# A nanobody against a bacterial cyclophilin-like domain

A tryptophan in one of the target's loops marked this site, flanked by a proline and set among tyrosines and acidic side chains. The target was a bacterial cyclophilin-like domain-containing protein, and the binder a 125-residue nanobody.

Target: MQITVSTNGVSIAYELNDSTASKELYAQLPMTIEVEDYGGLEKIFYPPNKLATSDTPLVKKANVGTLAYYAPWGDVVMFYKGFGSASGLYELGHAVSGADQITSLSGTIQIEKSGD

Starting nanobody: EVQLVESGGGLVEAGGSLRLSCVASGLTVRRSAMAWFRQVPGQEREFVSHITPILGTTYYADSVKGRFTISRDNAKNAMYLQMNELKPDDTAVYYCAATRRKYIDIDDPNDYDFWGQGTQVTVSS

Structure prediction before any mutation:
Amino acid sequence: MQITVSTNGVSIAYELNDSTASKELYAQLPMTIEVEDYGGLEKIFYPPNKLATSDTPLVKKANVGTLAYYAPWGDVVMFYKGFGSASGLYELGHAVSGADQITSLSGTIQIEKSGD
Amino acid sequence: EVQLVESGGGLVEAGGSLRLSCVASGLTVRRSAMAWFRQVPGQEREFVSHITPILGTTYYADSVKGRFTISRDNAKNAMYLQMNELKPDDTAVYYCAATRRKYIDIDDPNDYDFWGQGTQVTVSS
């Protein structure tokens, strides 16, 4: 499963893992949604429906381009700096292109299935 | 500047109820991790309850589950603790705590950046 996150000439491609949370995110696409910068480490958005995390691996070490879900907040997290791990932080996938552009995401973003 | 102001403490007989309030300024309750802690003199602060930002998922210490309810009112920028079936062992100073930090241990007082002054709850037998 591959998704594309884009706005204003910025484009990031993510490869999703085969987890329950990733499948539930994929099933909600396409979406047009607001992105926020949080903590100088990540860009976040809140999917309209929360993701179930059964059979979903925890993040062991978040790196630039890690795609995660933080269940306590209910947000999808696009890391653009390294972070370790946290309770309730589940791995969804990783960037396969455009990771250096994650910091440029702002305002309204488009999230679409990339057709794999 | 962040300020947290607790109210609603007092003296109550065992089996009674109290409702604590925490009104915040300088931070938005809906977008902050919020918690109640309590402290008996000579002991460390004990985790009571936590409510997550946004979704408002609630967590409780085992000693208070089923008796205490944490909630919030985003319009009043306030958090509450409804305490039912109070026991003498619930006697403590109750503190409102908050942080904008995202990745925290919810039961660790050191992970919270902002604290209220505390409100005394005394449960008589």
């Amino acid at each position: 499963m591959q998704i594309t996150v884009s706005t204003n000439g910025v484009s990031i491609a993510y490869e999703l893992n085969d987890s329950t949370a990733s499948k539930e995110l994929y099933a909600q696409l396409p979406m047009t949604i607001e992105v926020e910068d949080y903590g100088g480490l990540e860009k976040i958005f809140y999917p309209p429906n929360k993701l179930a995390t059964s059979d979903t691996p925890l993040v062991k070490k978040a790196n630039v381009g890690t795609l995660a879900y933080y269940a306590p907040w209910g947000d999808v997290v696009m890391f653009y700096k390294g972070f370790g791990s946290a309770s309730g932080l589940y791995e969804l996938g990783h960037a396969v292109s455009g990771a250096d552009q994650i910091t440029s995401l702002s305002g309204t973003i488009q999230i679409e299935k990339s057709g794999d | 500047e962040v300020q947290l102001v607790e109210s609603g403490g007092g003296l109550v007989e065992a089996g009674g109820s109290l409702r604590l309030s925490c009104v915040a300024s300088g931070l938005t309750v809906r977008r902050s991790a919020m918690a109640w802690f309590r402290q008996v003199p000579g002991q460390e602060r004990e985790f009571v309850s936590h409510i997550t930002p946004i979704l408002g998922t609630t967590y409780y210490a085992d000693s208070v589950k089923g008796r205490f309810t944490i909630s919030r009112d985003n319009a009043k920028n306030a958090m509450y603790l409804q305490m039912n079936e109070l026991k003498p062992d619930d006697t403590a100073v109750y503190y409102c705590a908050a942080t904008r930090r995202k990745y925290i241990d919810i039961d660790d007082p050191n992970d919270y950046d902002f604290w209220g002054q505390g409100t005394q709850v005394t449960v008589s037998s």

All structures and outcomes here were computed, and none was measured. Numbering runs sequentially along each chain, without an antibody scheme. Each candidate carried mutations in the template, the best nanobody so far, and was compared with it.

## 1. T57V+Y103L

T57 in CDR2 grazed target P72. Y103 in CDR3 hydrogen-bonded to target E42 and lay against E42, Y70, F83, A86 and L89. The variant's predicted grip loosened greatly, and no reliable pose emerged. Leucine lacks the ring and hydroxyl that probably suited this pocket, though either mutation could have contributed.

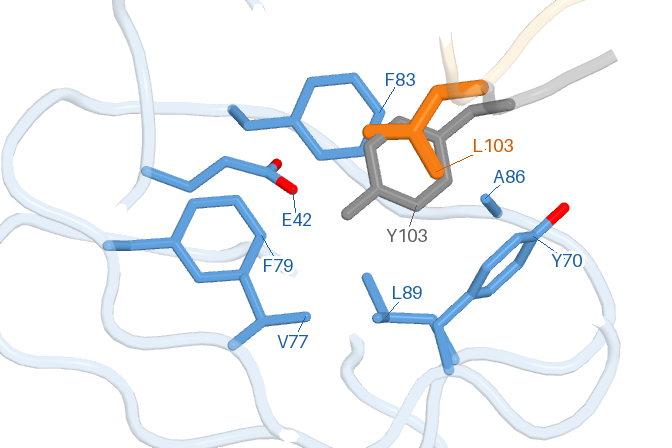
Y103L near target E42, Y70 and F83, with the old side chain gray, the new one orange and target residues blue. In every panel, a dashed line is a polar contact in that particular model; some don't hold up in repeat predictions, and the text doesn't count them.

## 2. Y103H

This mutation changed only the tyrosine that bonded to target E42. After Y103H, predicted affinity was far lower, with no dependable binding mode. Histidine is aromatic but smaller and more polar, so it probably could not both fill the greasy pocket and reach the glutamate.

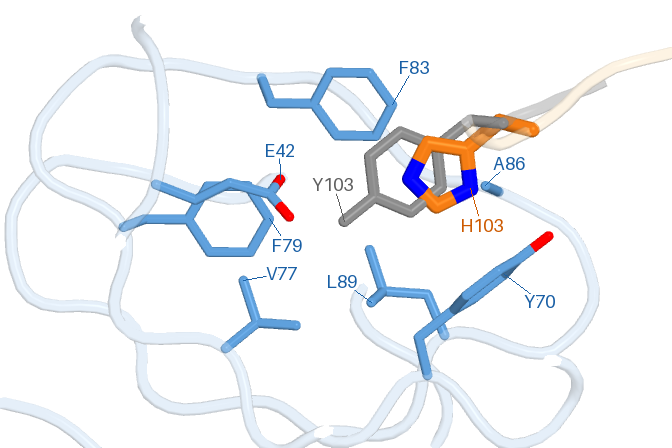
Y103H among target E42, Y70, F83 and L89.

## 3. T52S

T52 in CDR2 rested on target P72 and hydrogen-bonded to its backbone. With T52S, modelled binding was essentially unaffected, and the template stayed. Serine preserved both interactions, suggesting that threonine's methyl was dispensable. Elsewhere, binder D105 gained a hydrogen bond to target S87.

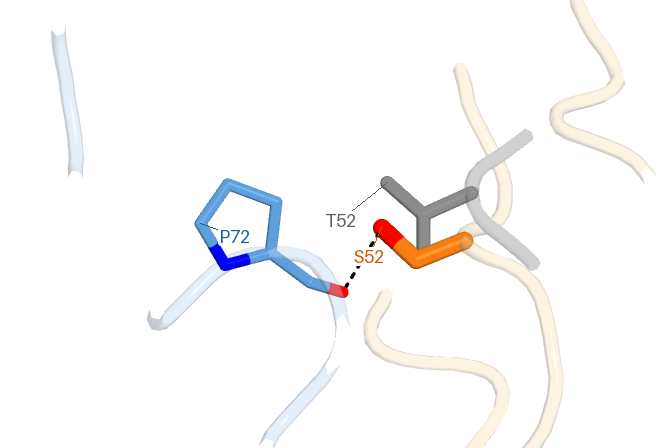
T52S beside target P72.

## 4. P53T+I54E

In CDR2, P53 sat against target W73 and I54 against target Y46. With this pair in place, predicted binding went down. Both contacts survived, and T53 added a hydrogen bond to W73. Losing proline's rigidity, or putting a charge against an aromatic ring, may have outweighed that bond.

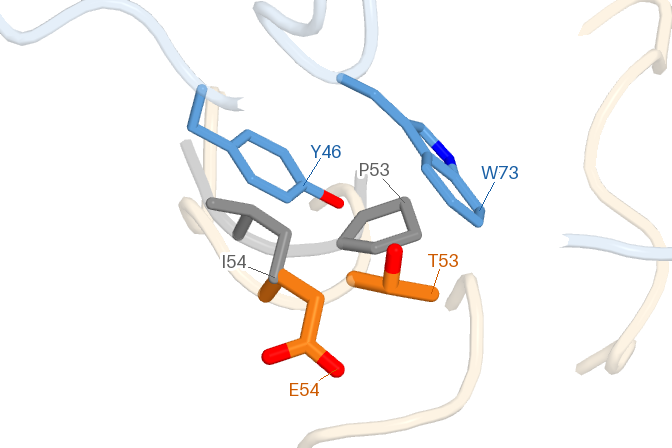
P53T+I54E with target Y46 and W73.

## 5. L55V+Y103I

L55 in CDR2 covered target W73 and G74, while Y103 occupied the pocket by target E42. The modelled grip loosened sharply, leaving no trustworthy pose. Isoleucine could not supply tyrosine's hydrogen bond, a likely cost, and the effect of shortening L55 could not be separated from it.

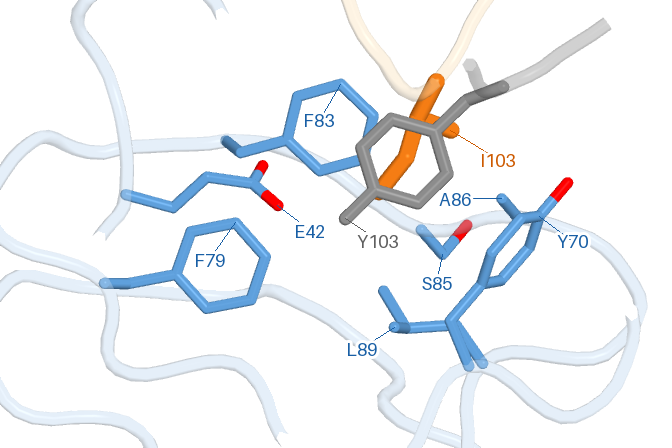
Y103I near target E42, Y70, F83 and L89.

## 6. T52D+Y103W

T52 and Y103 each donated a hydrogen bond, to the target's P72 backbone and E42 respectively. After these mutations, computed affinity was much lower. D52 still touched P72, and W103 still met target Y70, F83, A86 and L89, but both bonds were gone. Aromatic bulk apparently could not make up for the paired changes.

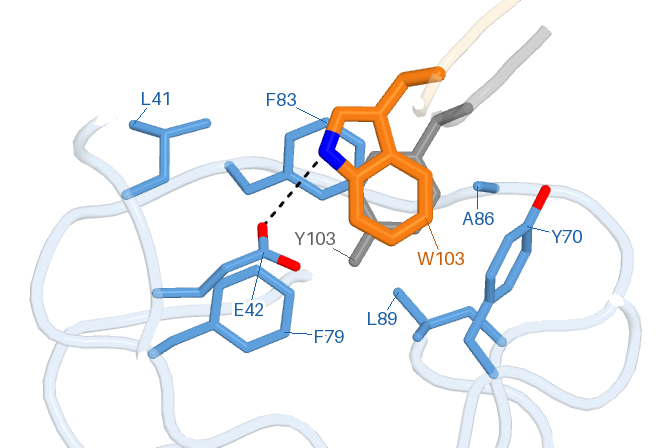
Y103W among target E42, Y70, F83 and L89.

## 7. K102G+Y103T

K102 in CDR3 lay along target Y38, Y70 and W73, formed salt bridges with E42 and D75, and bonded to Y70 through its backbone. Y103 filled the adjoining pocket. Predicted binding suffered severely, and the complex could not be placed with confidence. Such small replacements presumably left both spaces empty.

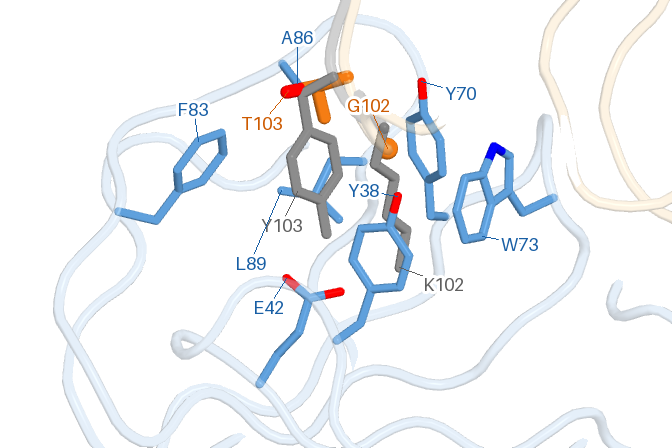
K102G+Y103T laid onto the template's pose, with target Y38, E42, Y70 and W73.

## 8. P53L

P53 had its ring against target W73. With leucine there, expected binding went down. L53 still touched W73, so the contacts did not explain the loss. Proline's restricted backbone may have helped hold CDR2 in shape.

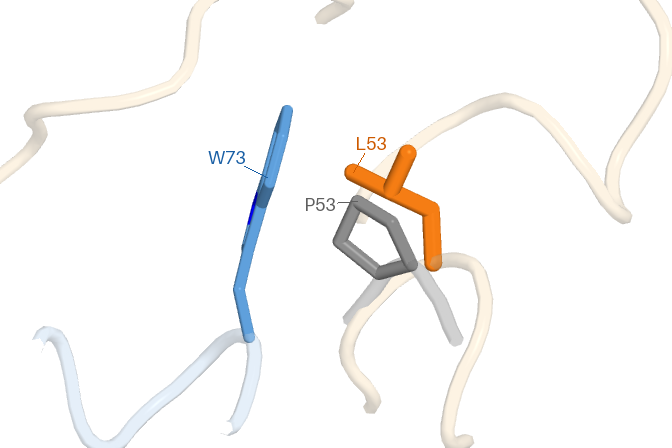
P53L beside target W73.

## 9. R100V+K102M

R100 in CDR3 bonded to target Y38 through its backbone, and K102 paired with target E42 and D75. The variant's predicted grip loosened. Both residues kept their backbone bonds, and M102 retained the aromatic contacts while also touching target I44 and D75. The salt bridges vanished, however, and binder Y103 lost target L89. Methionine seemed to mimic lysine's stem but not its charge, though R100V may have shared the blame.

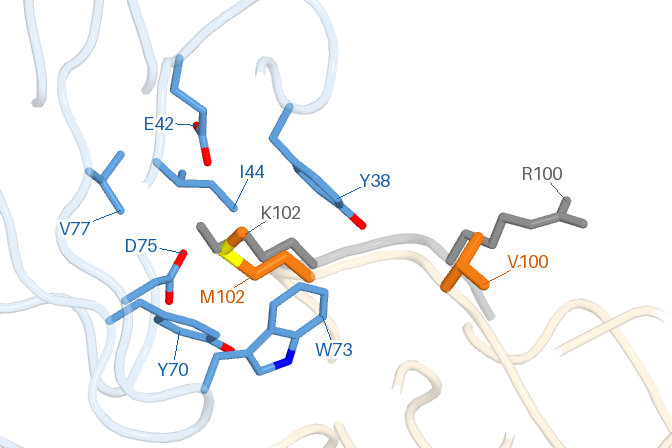
R100V+K102M with target Y38, E42, I44, Y70, W73 and D75.

## 10. Y103G

Y103 spanned the pocket from target E42 to F83 and L89. After Y103G, predicted affinity was far lower, and no credible pose remained. Removing the side chain probably both emptied the pocket and made CDR3 more flexible.

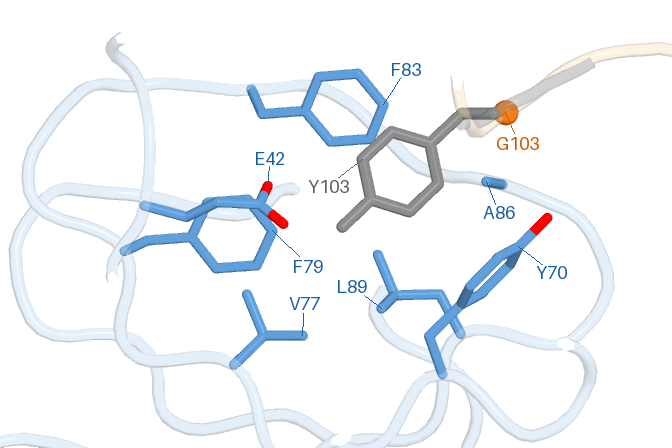
Y103G laid onto the template's pose, with target E42, Y70, F83 and L89.

## 11. T52A+P53S

T52 bonded to the backbone of target P72, and P53 leaned on target W73. For this pair, modelled binding suffered. A52 touched P72 without the bond, and S53 traded packing for a hydrogen bond to W73. Binder I54 gained contact with W73, but R31 in CDR1 lost its salt bridge to target E36. These shifts suggested a less well seated CDR2.

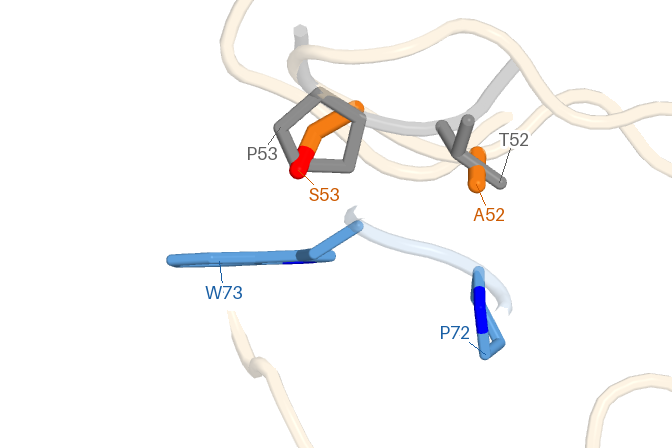
T52A+P53S with target P72 and W73.

## 12. P53V

P53, the neighbour of target W73, became a compact hydrophobic residue. Predicted binding went down. Valine kept the W73 contact, as leucine had, which again pointed to proline's shape or stiffness as the useful feature.

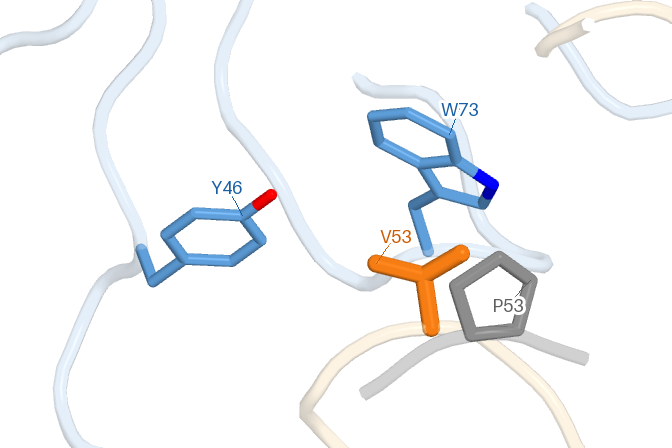
P53V near target Y46 and W73.

## 13. I54V

I54 rested on target Y46. The modelled grip of the I54V variant tightened greatly, and it became the template. V54 touched the same tyrosine, so the contacts offered no explanation. A side chain shorter by one carbon may have fitted more comfortably while staying hydrophobic.

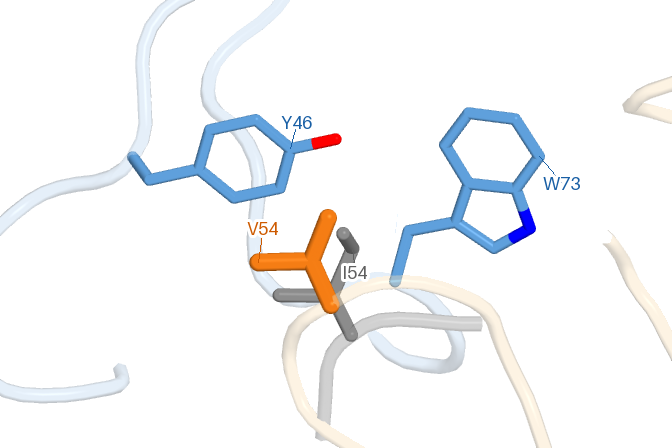
I54V near target Y46 and W73.

## 14. R31S+P53S

R31 formed a salt bridge with target E36, and P53 pressed on target W73. After these mutations, predicted affinity was much lower. S31 made no lasting contact, and S53 only brushed target P72 and W73. Both losses plausibly mattered, but neither was isolated.

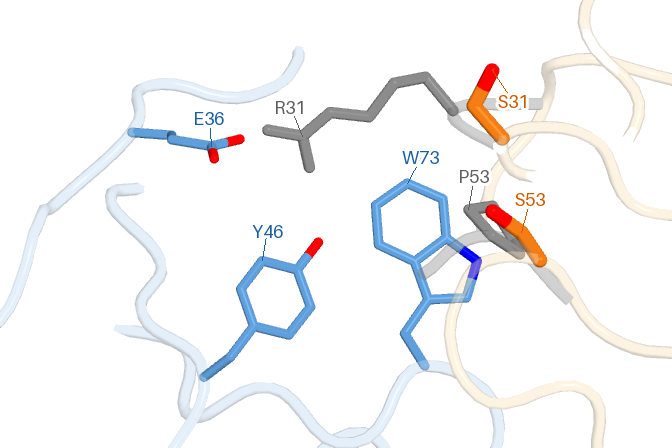
R31S+P53S with target E36, Y46 and W73.

## 15. T57I+D105E

In this template, T57 hydrogen-bonded to the backbone of target P72, while D105 in CDR3 had no consistent partner. Computed binding improved, and both mutations were carried forward. I57 settled against target W73, binder Y59 picked up a bond to the P72 backbone, and E105 remained unengaged. Hydrophobic cover for the tryptophan was a plausible cause, although the mutations were not tested separately.

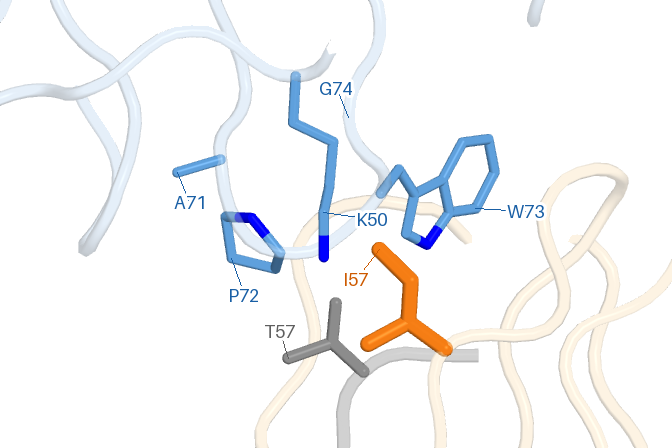
T57I near target K50, P72 and W73.

## 16. K102E+Y103R

K102 bridged target E42 and D75, and Y103 also bonded to E42. With both replaced, predicted binding went down steeply, and no convincing pose was found. Glutamate would have faced like charges, while arginine probably suited the largely nonpolar pocket poorly.

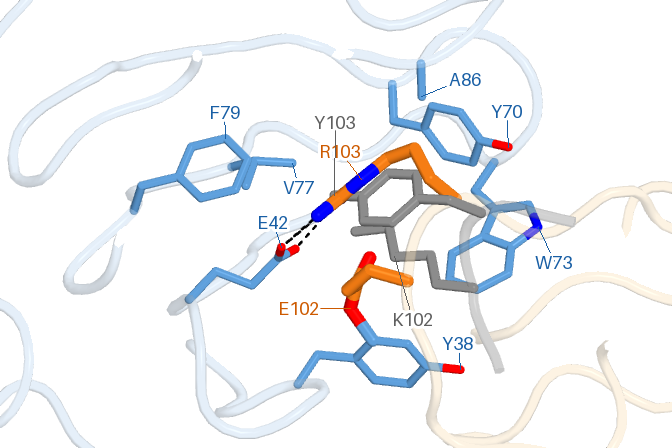
K102E+Y103R with target Y38, E42, Y70 and W73.

## 17. K102E

Here only the lysine that paired with target E42 and D75 changed. The variant's predicted grip loosened greatly. E102 still lay along target Y38, Y70 and W73, but the backbone bond to Y70 was lost and its negative charge sat near both acids. Repulsion in place of attraction was the likely cause.

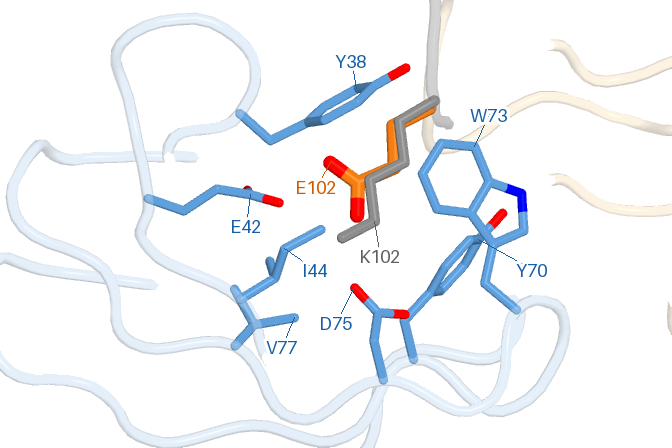
K102E among target Y38, E42, Y70, W73 and D75.

## 18. T52S+I106M

T52 now lay against target W73, and I106 in CDR3 had no stable contact. After these mutations, predicted affinity was higher, and both were kept. S52 held on to W73 and bonded to the backbone of target P72, while M106 reached P72. Binder Y59 exchanged its P72 bond for packing, and E105 bonded to target S87. Methionine's longer reach may have helped, but T52S had been neutral only in an earlier template, so the credit remained uncertain.

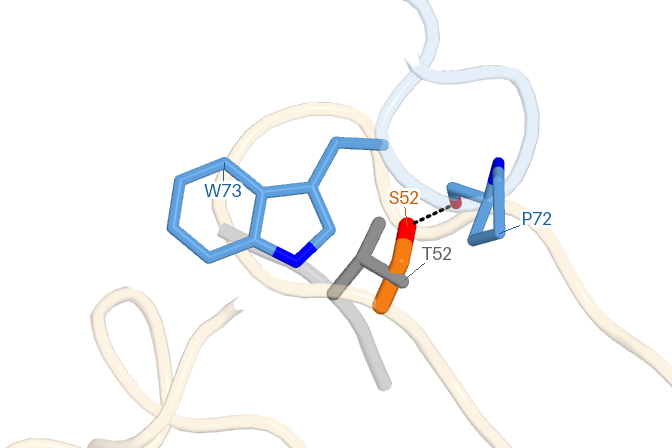
T52S with target P72 and W73.

## What the predictions favored

The best design carried T52S+I54V+T57I+D105E+I106M. It had a confidently modelled interface and was predicted to bind far better than the starting nanobody.

Final nanobody: EVQLVESGGGLVEAGGSLRLSCVASGLTVRRSAMAWFRQVPGQEREFVSHISPVLGITYYADSVKGRFTISRDNAKNAMYLQMNELKPDDTAVYYCAATRRKYIEMDDPNDYDFWGQGTQVTVSS

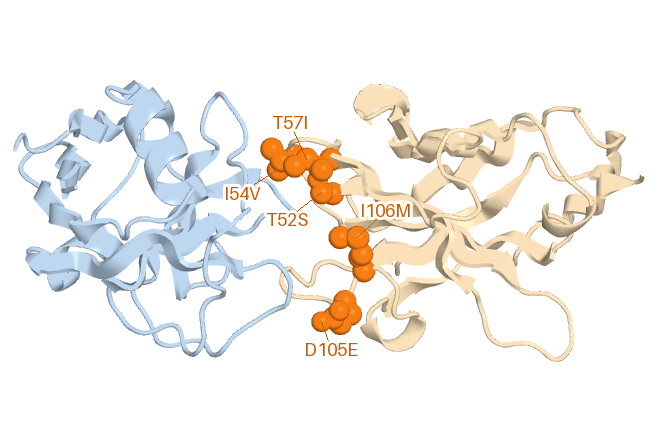
The whole final complex, with the target pale blue, the binder pale orange and side chains that differ from the start as orange spheres.

The predictions favored a CDR3 anchored by K102 and Y103. Position 102 suited a long, positive side chain that passed the target's aromatic rings to reach E42 and D75. Position 103 suited tyrosine, which bonded to target E42 while packing against Y70, F83, A86 and L89. Binder R100 added a backbone bond to target Y38, and R31 a salt bridge to target E36.

Around the target's P72–W73 loop, the models favored a small hydroxyl side chain at binder position 52, proline at 53 and valine at 54 against target Y46. Binder L55, I57, Y59 and M106 supplied further hydrophobic cover, though their individual contributions were not established.

The predictions argued against any tested replacement of binder Y103 or P53, and against negative charge at 102. Acids at 52 and 54, and the loss of R31, also accompanied weaker predicted binding, but only alongside other mutations.